The target was the acylphosphatase of Thermodesulfobium, a small enzyme that hydrolyses acyl phosphates.

Target sequence: MTLYAKVIGKVQGVYFRAFTQKIARELDLRGTVRNLSDGSVEVVAVGEEEKINKLIKELKKGSPGSKVIDIEIKKDKHDLDFEDFKIVY

Its site centred on a helix carrying A18, F19, K22, R25 and E26, flanked by the G13–Y15 loop and the G62–G65 loop. Target Y15, F19 and P64 offered nonpolar surface, with R17, E58 and K61 among the charges around it.

The starting design was a 66-residue minibinder: SPIPVSPEERANAPEFLREAVRRLRRALARGGESAEDRREVRILLEFLREILGIEPDRALREVLAQ

In silico complex, binder last:
Amino acid sequence: MTLYAKVIGKVQGVYFRAFTQKIARELDLRGTVRNLSDGSVEVVAVGEEEKINKLIKELKKGSPGSKVIDIEIKKDKHDLDFEDFKIVY
Amino acid sequence: SPIPVSPEERANAPEFLREAVRRLRRALARGGESAEDRREVRILLEFLREILGIEPDRALREVLAQ
């Protein structure tokens, strides 16, 4: 399963990408996280649906000092091909 | 190699630390009765170590000294 998430709020400049990478790796998820030019954060995560749902819960809590206002979520049953979970710039 | 951080993130490290300690204190005050709380304590301690170079035993002493 592949998660496409757009995280909206006070989410840039607050270690959100590092937070996401840490959690995703612990959940055995692969993919990417990046800052978008509109101030949001894009998360792409690939793995088991149960683990993806746990990641979504952690994204809603956010990093210390962040404020997550909304998350736009799309799930796809097909797995994209990633080897690790990386911060992209 | 260390987790890459932006200049804005580096400037915000004191606020990040303060908020992380606050979250740790709240999770520890709940007594570790749930797996979710224990996981949150572990994640926050690992974050403080990896992002700010703060060892877990030092972070716990600061929280418990309150």
């Amino acid at each position: 399963m592949t998660l496409y998430a757009k995280v909206i709020g006070k989410v840039q400049g607050v270690y959100f990408r590092a937070f996401t990478q840490k959690i995703a790796r612990e959940l055995d998820l692969r993919g990417t996280v990046r800052n978008l030019s509109d101030g949001s954060v894009e998360v792409v995560a690939v793995g088991e649906e149960e683990k993806i749902n746990k990641l979504i819960k952690e994204l809603k809590k956010g990093s210390p000092g962040s404020k997550v206002i909304d998350i736009e979520i799309k799930k796809d049953k097909h797995d994209l091909d990633f080897e690790d979970f990386k911060i992209v710039y | 190699s260390p987790i890459p951080v932006s200049p804005e993130e580096r400037a915000n490290a004191p606020e990040f630390l303060r908020e992380a300690v606050r979250r740790l204190r709240r999770a520890l005050a709940r007594g570790g009765e749930s797996a979710e709380d224990r996981r949150e304590v572990r994640i926050l301690l690992e974050f403080l170590r990896e992002i700010l170079g703060i060892e877990p035993d030092r972070a716990l002493r600061e929280v418990l000294a309150q």

None of the binders described here was made or assayed; structures and binding outcomes alike were computed. Each round mutated the best design so far, called the incumbent.

Round 1 combined E9I and E46L, which were expected to leave the complex about as strong as before. Binder E9 had hydrogen-bonded to the backbone of target Y15 and formed a salt bridge with target R17. Isoleucine held no steady contact, and binder P4, V5 and E8 also let go. Binder L46 gave up a salt bridge with target K22 but packed against target E26, where glutamate had faced a like charge. That relief, plus new contacts from binder F16 and R23, may have offset the losses. The starting design stayed.

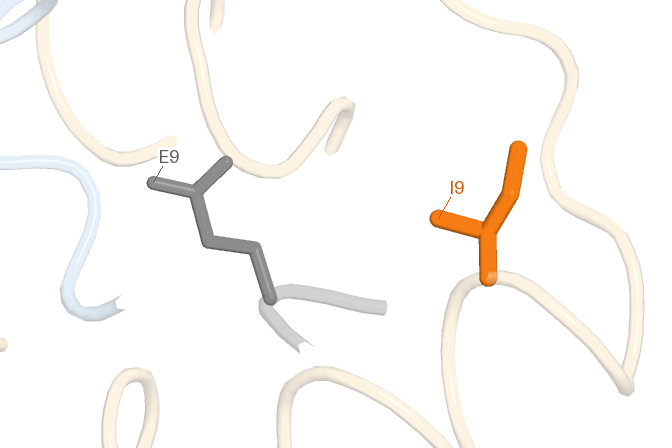
E9I, with the old binder laid onto the new pose, the old side chain gray and the new one orange; target residues, blue in close-ups, were too distant to draw. Each close-up shows one of several predicted models, with close polar atoms joined by dashes; the text counts only contacts that most of the models share.

In round 2, the E9N/F47V variant was predicted to bind less tightly than the incumbent. It had no reliable pose, so only the old contacts offered clues. Asparagine lacked the charge that had paired with target R17, and valine was much smaller than the ring that had covered target A18 and F19.

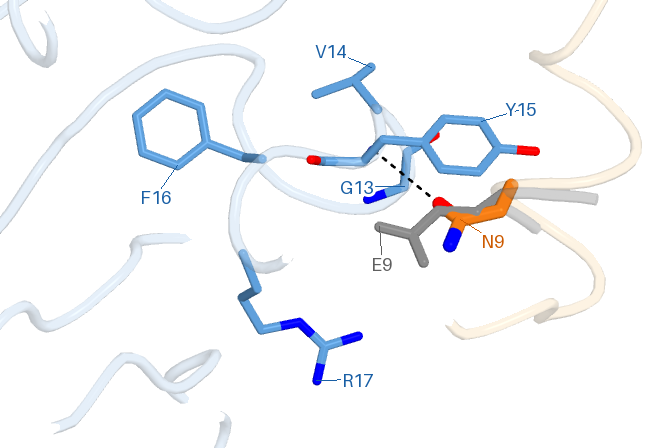
E9N beside target G13, V14, Y15 and R17.

Round 3 tried R23L with E46I, and the model said they greatly weakened the interface. The binder could not be placed with confidence. Its R23 had hydrogen-bonded to the backbone of target G62, and its E46 had paired with target K22. Neither nonpolar replacement could supply those bonds.

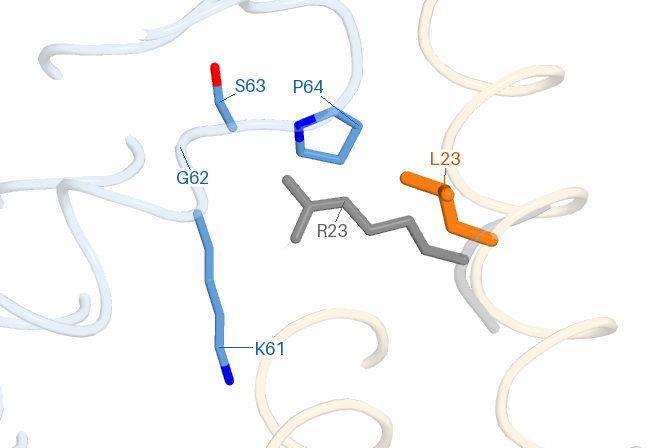
R23L beside target K61, G62, S63 and P64.

After E8W in round 4, predicted affinity came out lower, and the pose was uncertain. Binder E8 had rested against target G13. A bulky indole may have fitted poorly so close to the loop backbone.

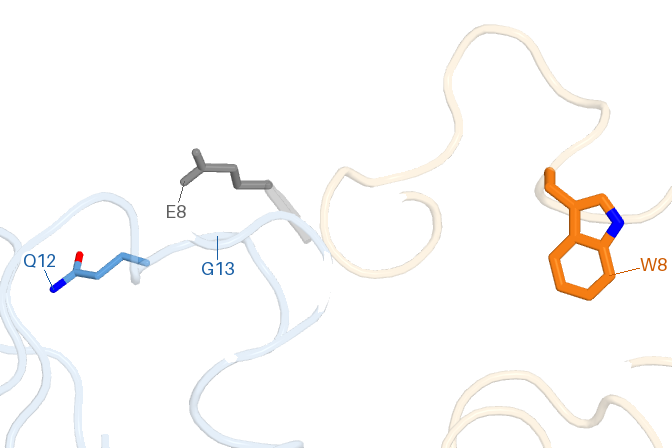
E8W laid onto the earlier pose, near target Q12 and G13.

Round 5 paired E9I with R39Y, and the computed outcome was a less stable complex. Binder Y39 lay against target E58, which arginine had only grazed. As in round 1, however, binder I9 made no lasting contact, and its neighbours P4, V5 and E8 lost theirs. New packing along the binder's second helix apparently did not compensate.

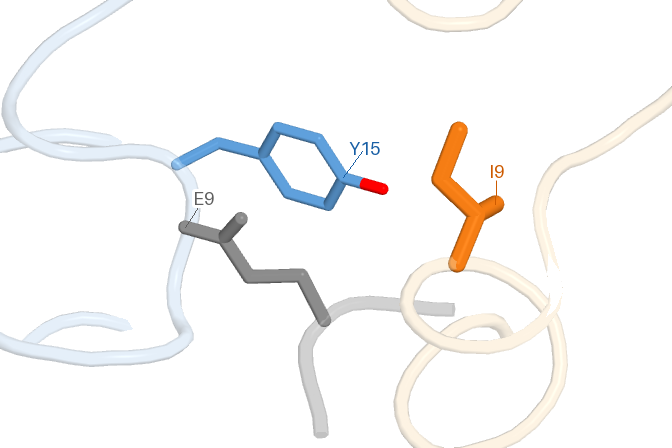
E9I near target Y15, with the old binder laid onto the new pose.

Round 6 brought E9D and A13F, a likely improvement in predicted binding, and both were carried forward. Binder D9 kept the salt bridge to target R17 and hydrogen-bonded to the backbone of target V14 as well as Y15. Consecutive backbone NH groups often cradle an anion, and the shorter carboxylate may have sat better among them. Binder F13 packed against target Y15, which alanine had scarcely reached. This round alone could not apportion the credit.

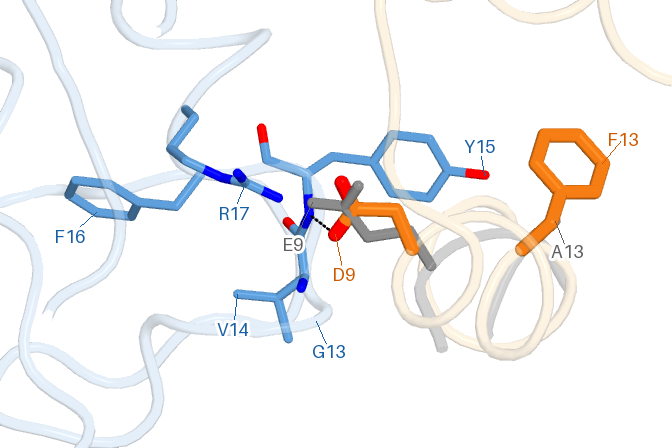
E9D and A13F with target G13, V14, Y15 and R17.

In round 7, F13Y and I43P were expected to weaken the complex severely. No dependable pose emerged. Binder F13 had contacted target Y15, and binder I43 had met target F19 from within the second helix. Proline cannot donate a helical hydrogen bond, making it the likelier cause, though the added hydroxyl was not tried separately.

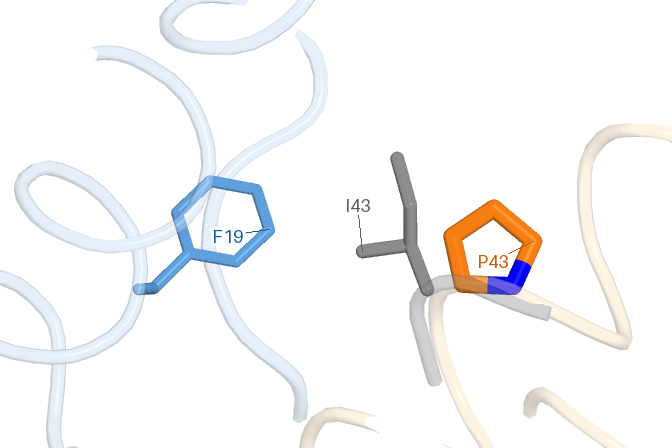
I43P beside target F19.

Round 8's I3M/S6Q variant was predicted to bind more loosely than the incumbent. Both mutations lay in the binder's N-terminal loop. Methionine lost isoleucine's contact with target A18, while glutamine traded serine's hydrogen bond to target R17 for packing against target R17 and Y89. The longer, more flexible side chains may have anchored this loop less well.

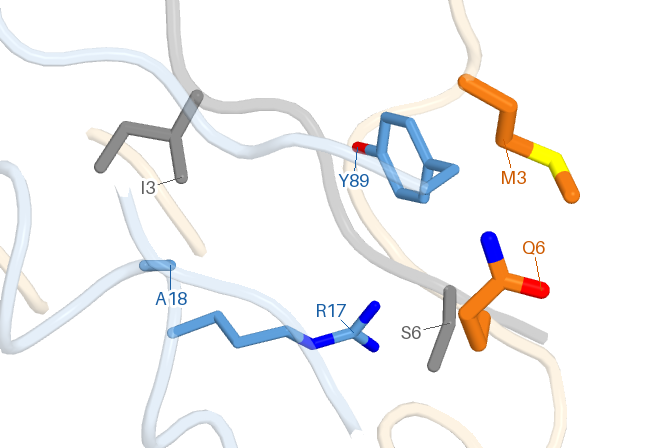
S6Q and I3M with target R17, A18 and Y89.

For R10L and R39P in round 9, the model reported a far weaker interface and no trustworthy pose. Binder R10 had only brushed target Y15, whereas binder R39 had by then formed a salt bridge with target E58. Proline removed that charge and probably distorted the second helix.

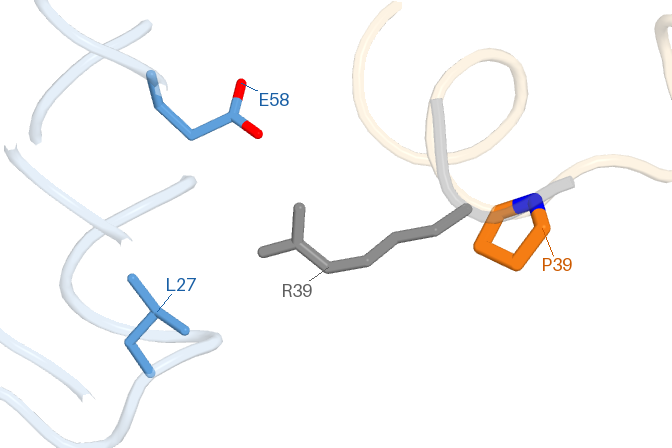
R39P laid onto the earlier pose, near target L27 and E58.

Following F16G and I51M in round 10, computed affinity was much lower, and the binder's placement was unresolved. Its F16 had spanned target Y15 and P64, linking the two loops, and its I51 had also touched target Y15. Glycine removed the bridging ring and may have loosened the first helix; methionine's share was unknown.

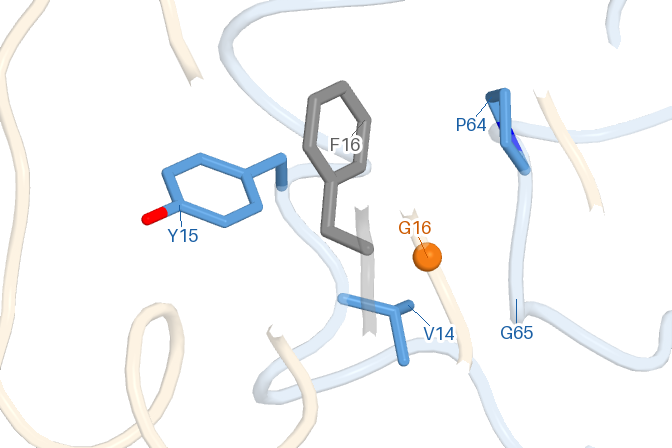
F16G with target V14, Y15, P64 and G65.

Round 11 made F47L alone, and the modelled outcome was a complex of about the same stability. Leucine still packed against target A18, F19 and K22 but no longer reached target Y15. Nearby, binder I43 gained a contact with target I23, and binder E46 lost its salt bridge. A sizeable aliphatic group thus seemed adequate here, but the incumbent kept F47.

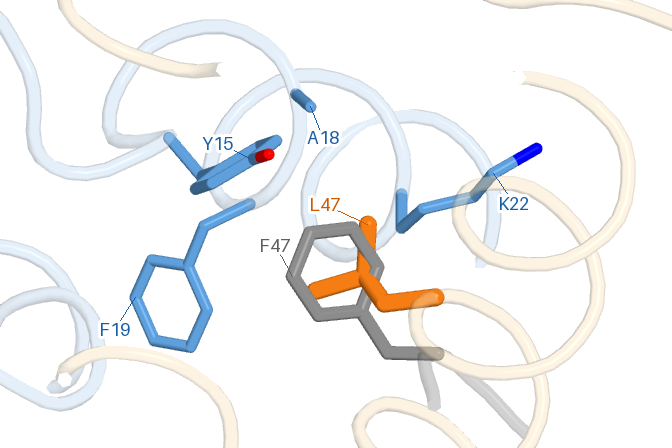
F47L with target Y15, A18, F19 and K22.

Round 12 introduced P4A and G32L, which were predicted to be an improvement and entered the incumbent. Binder P4 had packed against target I87, whereas alanine only skimmed target A18, I87 and Y89. Binder position 32, also in a loop, had no steady contact before or after. The contacts did not explain the gain.

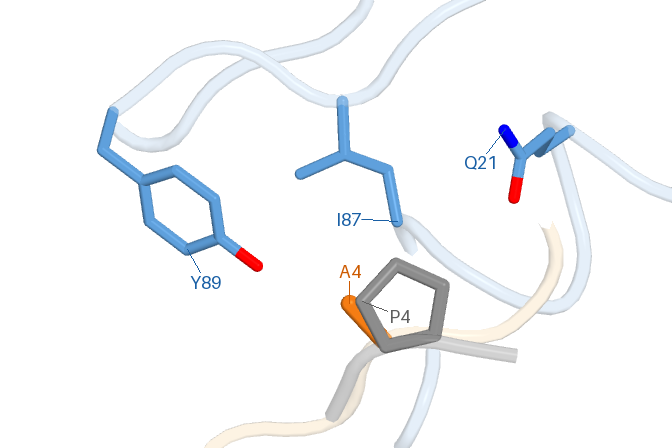
P4A near target Q21, I87 and Y89.

In round 13, R42M and F47E were expected to leave a much weaker complex, and no pose was convincing. Methionine could not keep binder R42's salt bridge with target E26. Glutamate put a charge where the ring had covered target Y15, A18 and F19, and burying it there was probably costly.

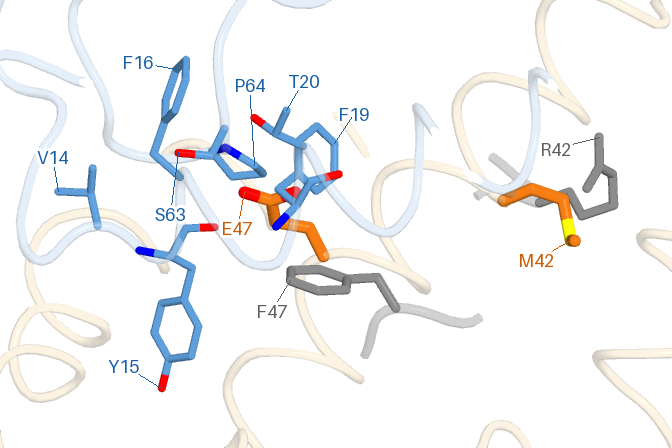
F47E and R42M laid onto the earlier pose, with target residues including Y15, F19 and P64.

The R42D/L44E variant of round 14 was predicted to bind far less tightly than the incumbent. Binder D42 lost the pairing with target E26, and binder E44 abandoned target F19 and hardly reached target P64. Salt bridges from binder E36 and E40 to target K57 and K61 disappeared too, suggesting that the added acids unsettled much of the second helix's fit.

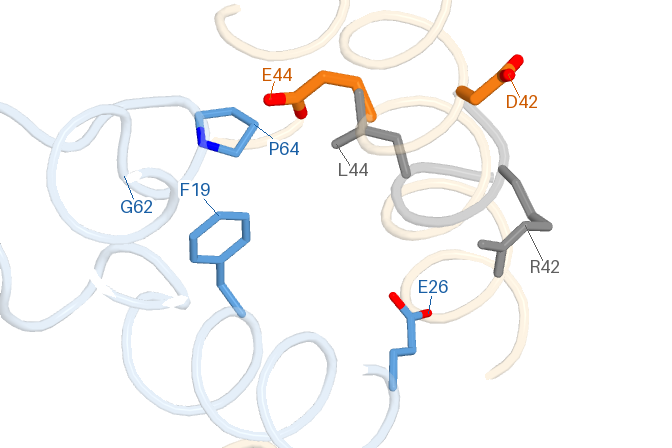
L44E and R42D with target F19, E26, G62 and P64.

Round 15 made the reversion F13A, which the model said strengthened the interface, and it was kept. Alanine now packed against target Y15 itself, and binder I43 gained contacts with target F19 and K22. Removing the ring may have let the helices settle better. Phenylalanine was unnecessary in this background, hinting that E9D had been the useful part of round 6.

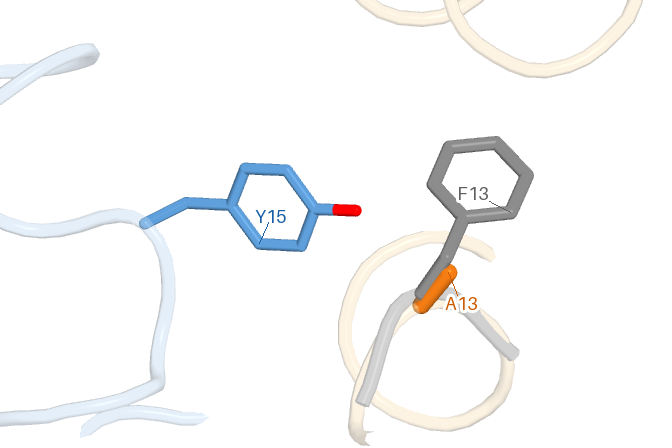
F13A beside target Y15.

With L17Y and I51V in round 16, predicted affinity turned out higher, and both joined the incumbent. Binder position 17 made no steady target contact either way, and the smaller V51 still met target Y15. Elsewhere, binder S1 gained hydrogen bonds to target R25, and binder I3 packed against target A18. The benefit may have been indirect and could not be assigned to either mutation.

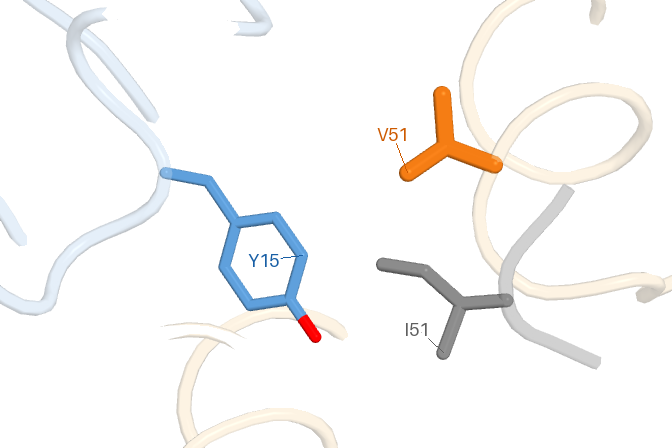
I51V beside target Y15, with the old binder laid onto the new pose.

Round 17 combined F16M and R23Y, and the computed outcome was a greatly destabilized complex. Binder M16 still touched target Y15 and P64. Binder Y23 kept target P64 but lost arginine's hydrogen bonds to the backbone of target G62 and S63, and binder I43 and L44 came off target F19. Guanidinium suits exposed carbonyls, so its loss plausibly mattered, although losing the phenyl ring may have contributed.

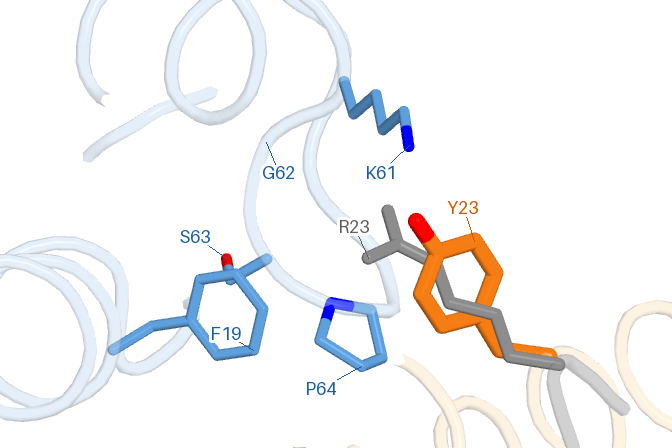
R23Y with target F19, K61, G62, S63 and P64.

The best design was that of round 16, carrying P4A, E9D, L17Y, G32L and I51V. It was predicted to bind far better than the start, with a confidently modelled interface.

Final sequence: SPIAVSPEDRANAPEFYREAVRRLRRALARGLESAEDRREVRILLEFLREVLGIEPDRALREVLAQ

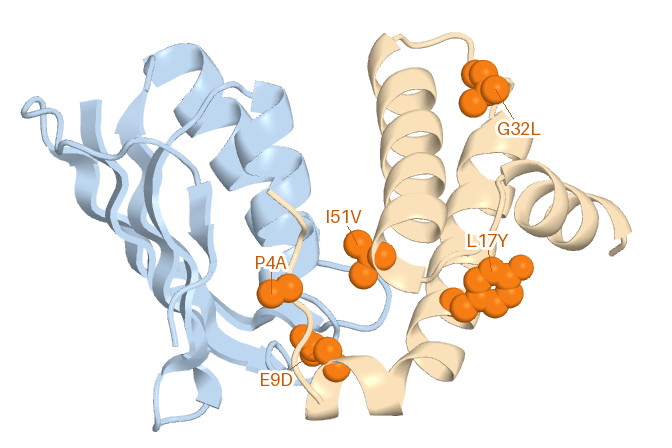
The final complex, with the target pale blue, the binder pale orange and side chains that differed from the start as orange spheres.

Overall, the predictions favored a binder with a polar anchor on each target loop. Aspartate at binder position 9 held the target's G13–Y15 backbone and R17, while arginine at position 23 held the target's G62–S63 backbone. Between them lay nonpolar binder side chains: F16 across target Y15 and P64, I43 and L44 on target F19, and phenylalanine or leucine at 47. Beside target Y15, alanine at 13 and valine at 51 sufficed. At the rim, binder E40, R42 and E50 complemented target K61, E26 and K22, respectively.

The predictions disfavored proline or glycine in the binder's helices, acids at 42, 44 or 47, tryptophan at 8, longer side chains at 3 and 6, and replacement of R23. Apart from the tryptophan, those cautions came from paired mutations and remained inferences about the individual positions.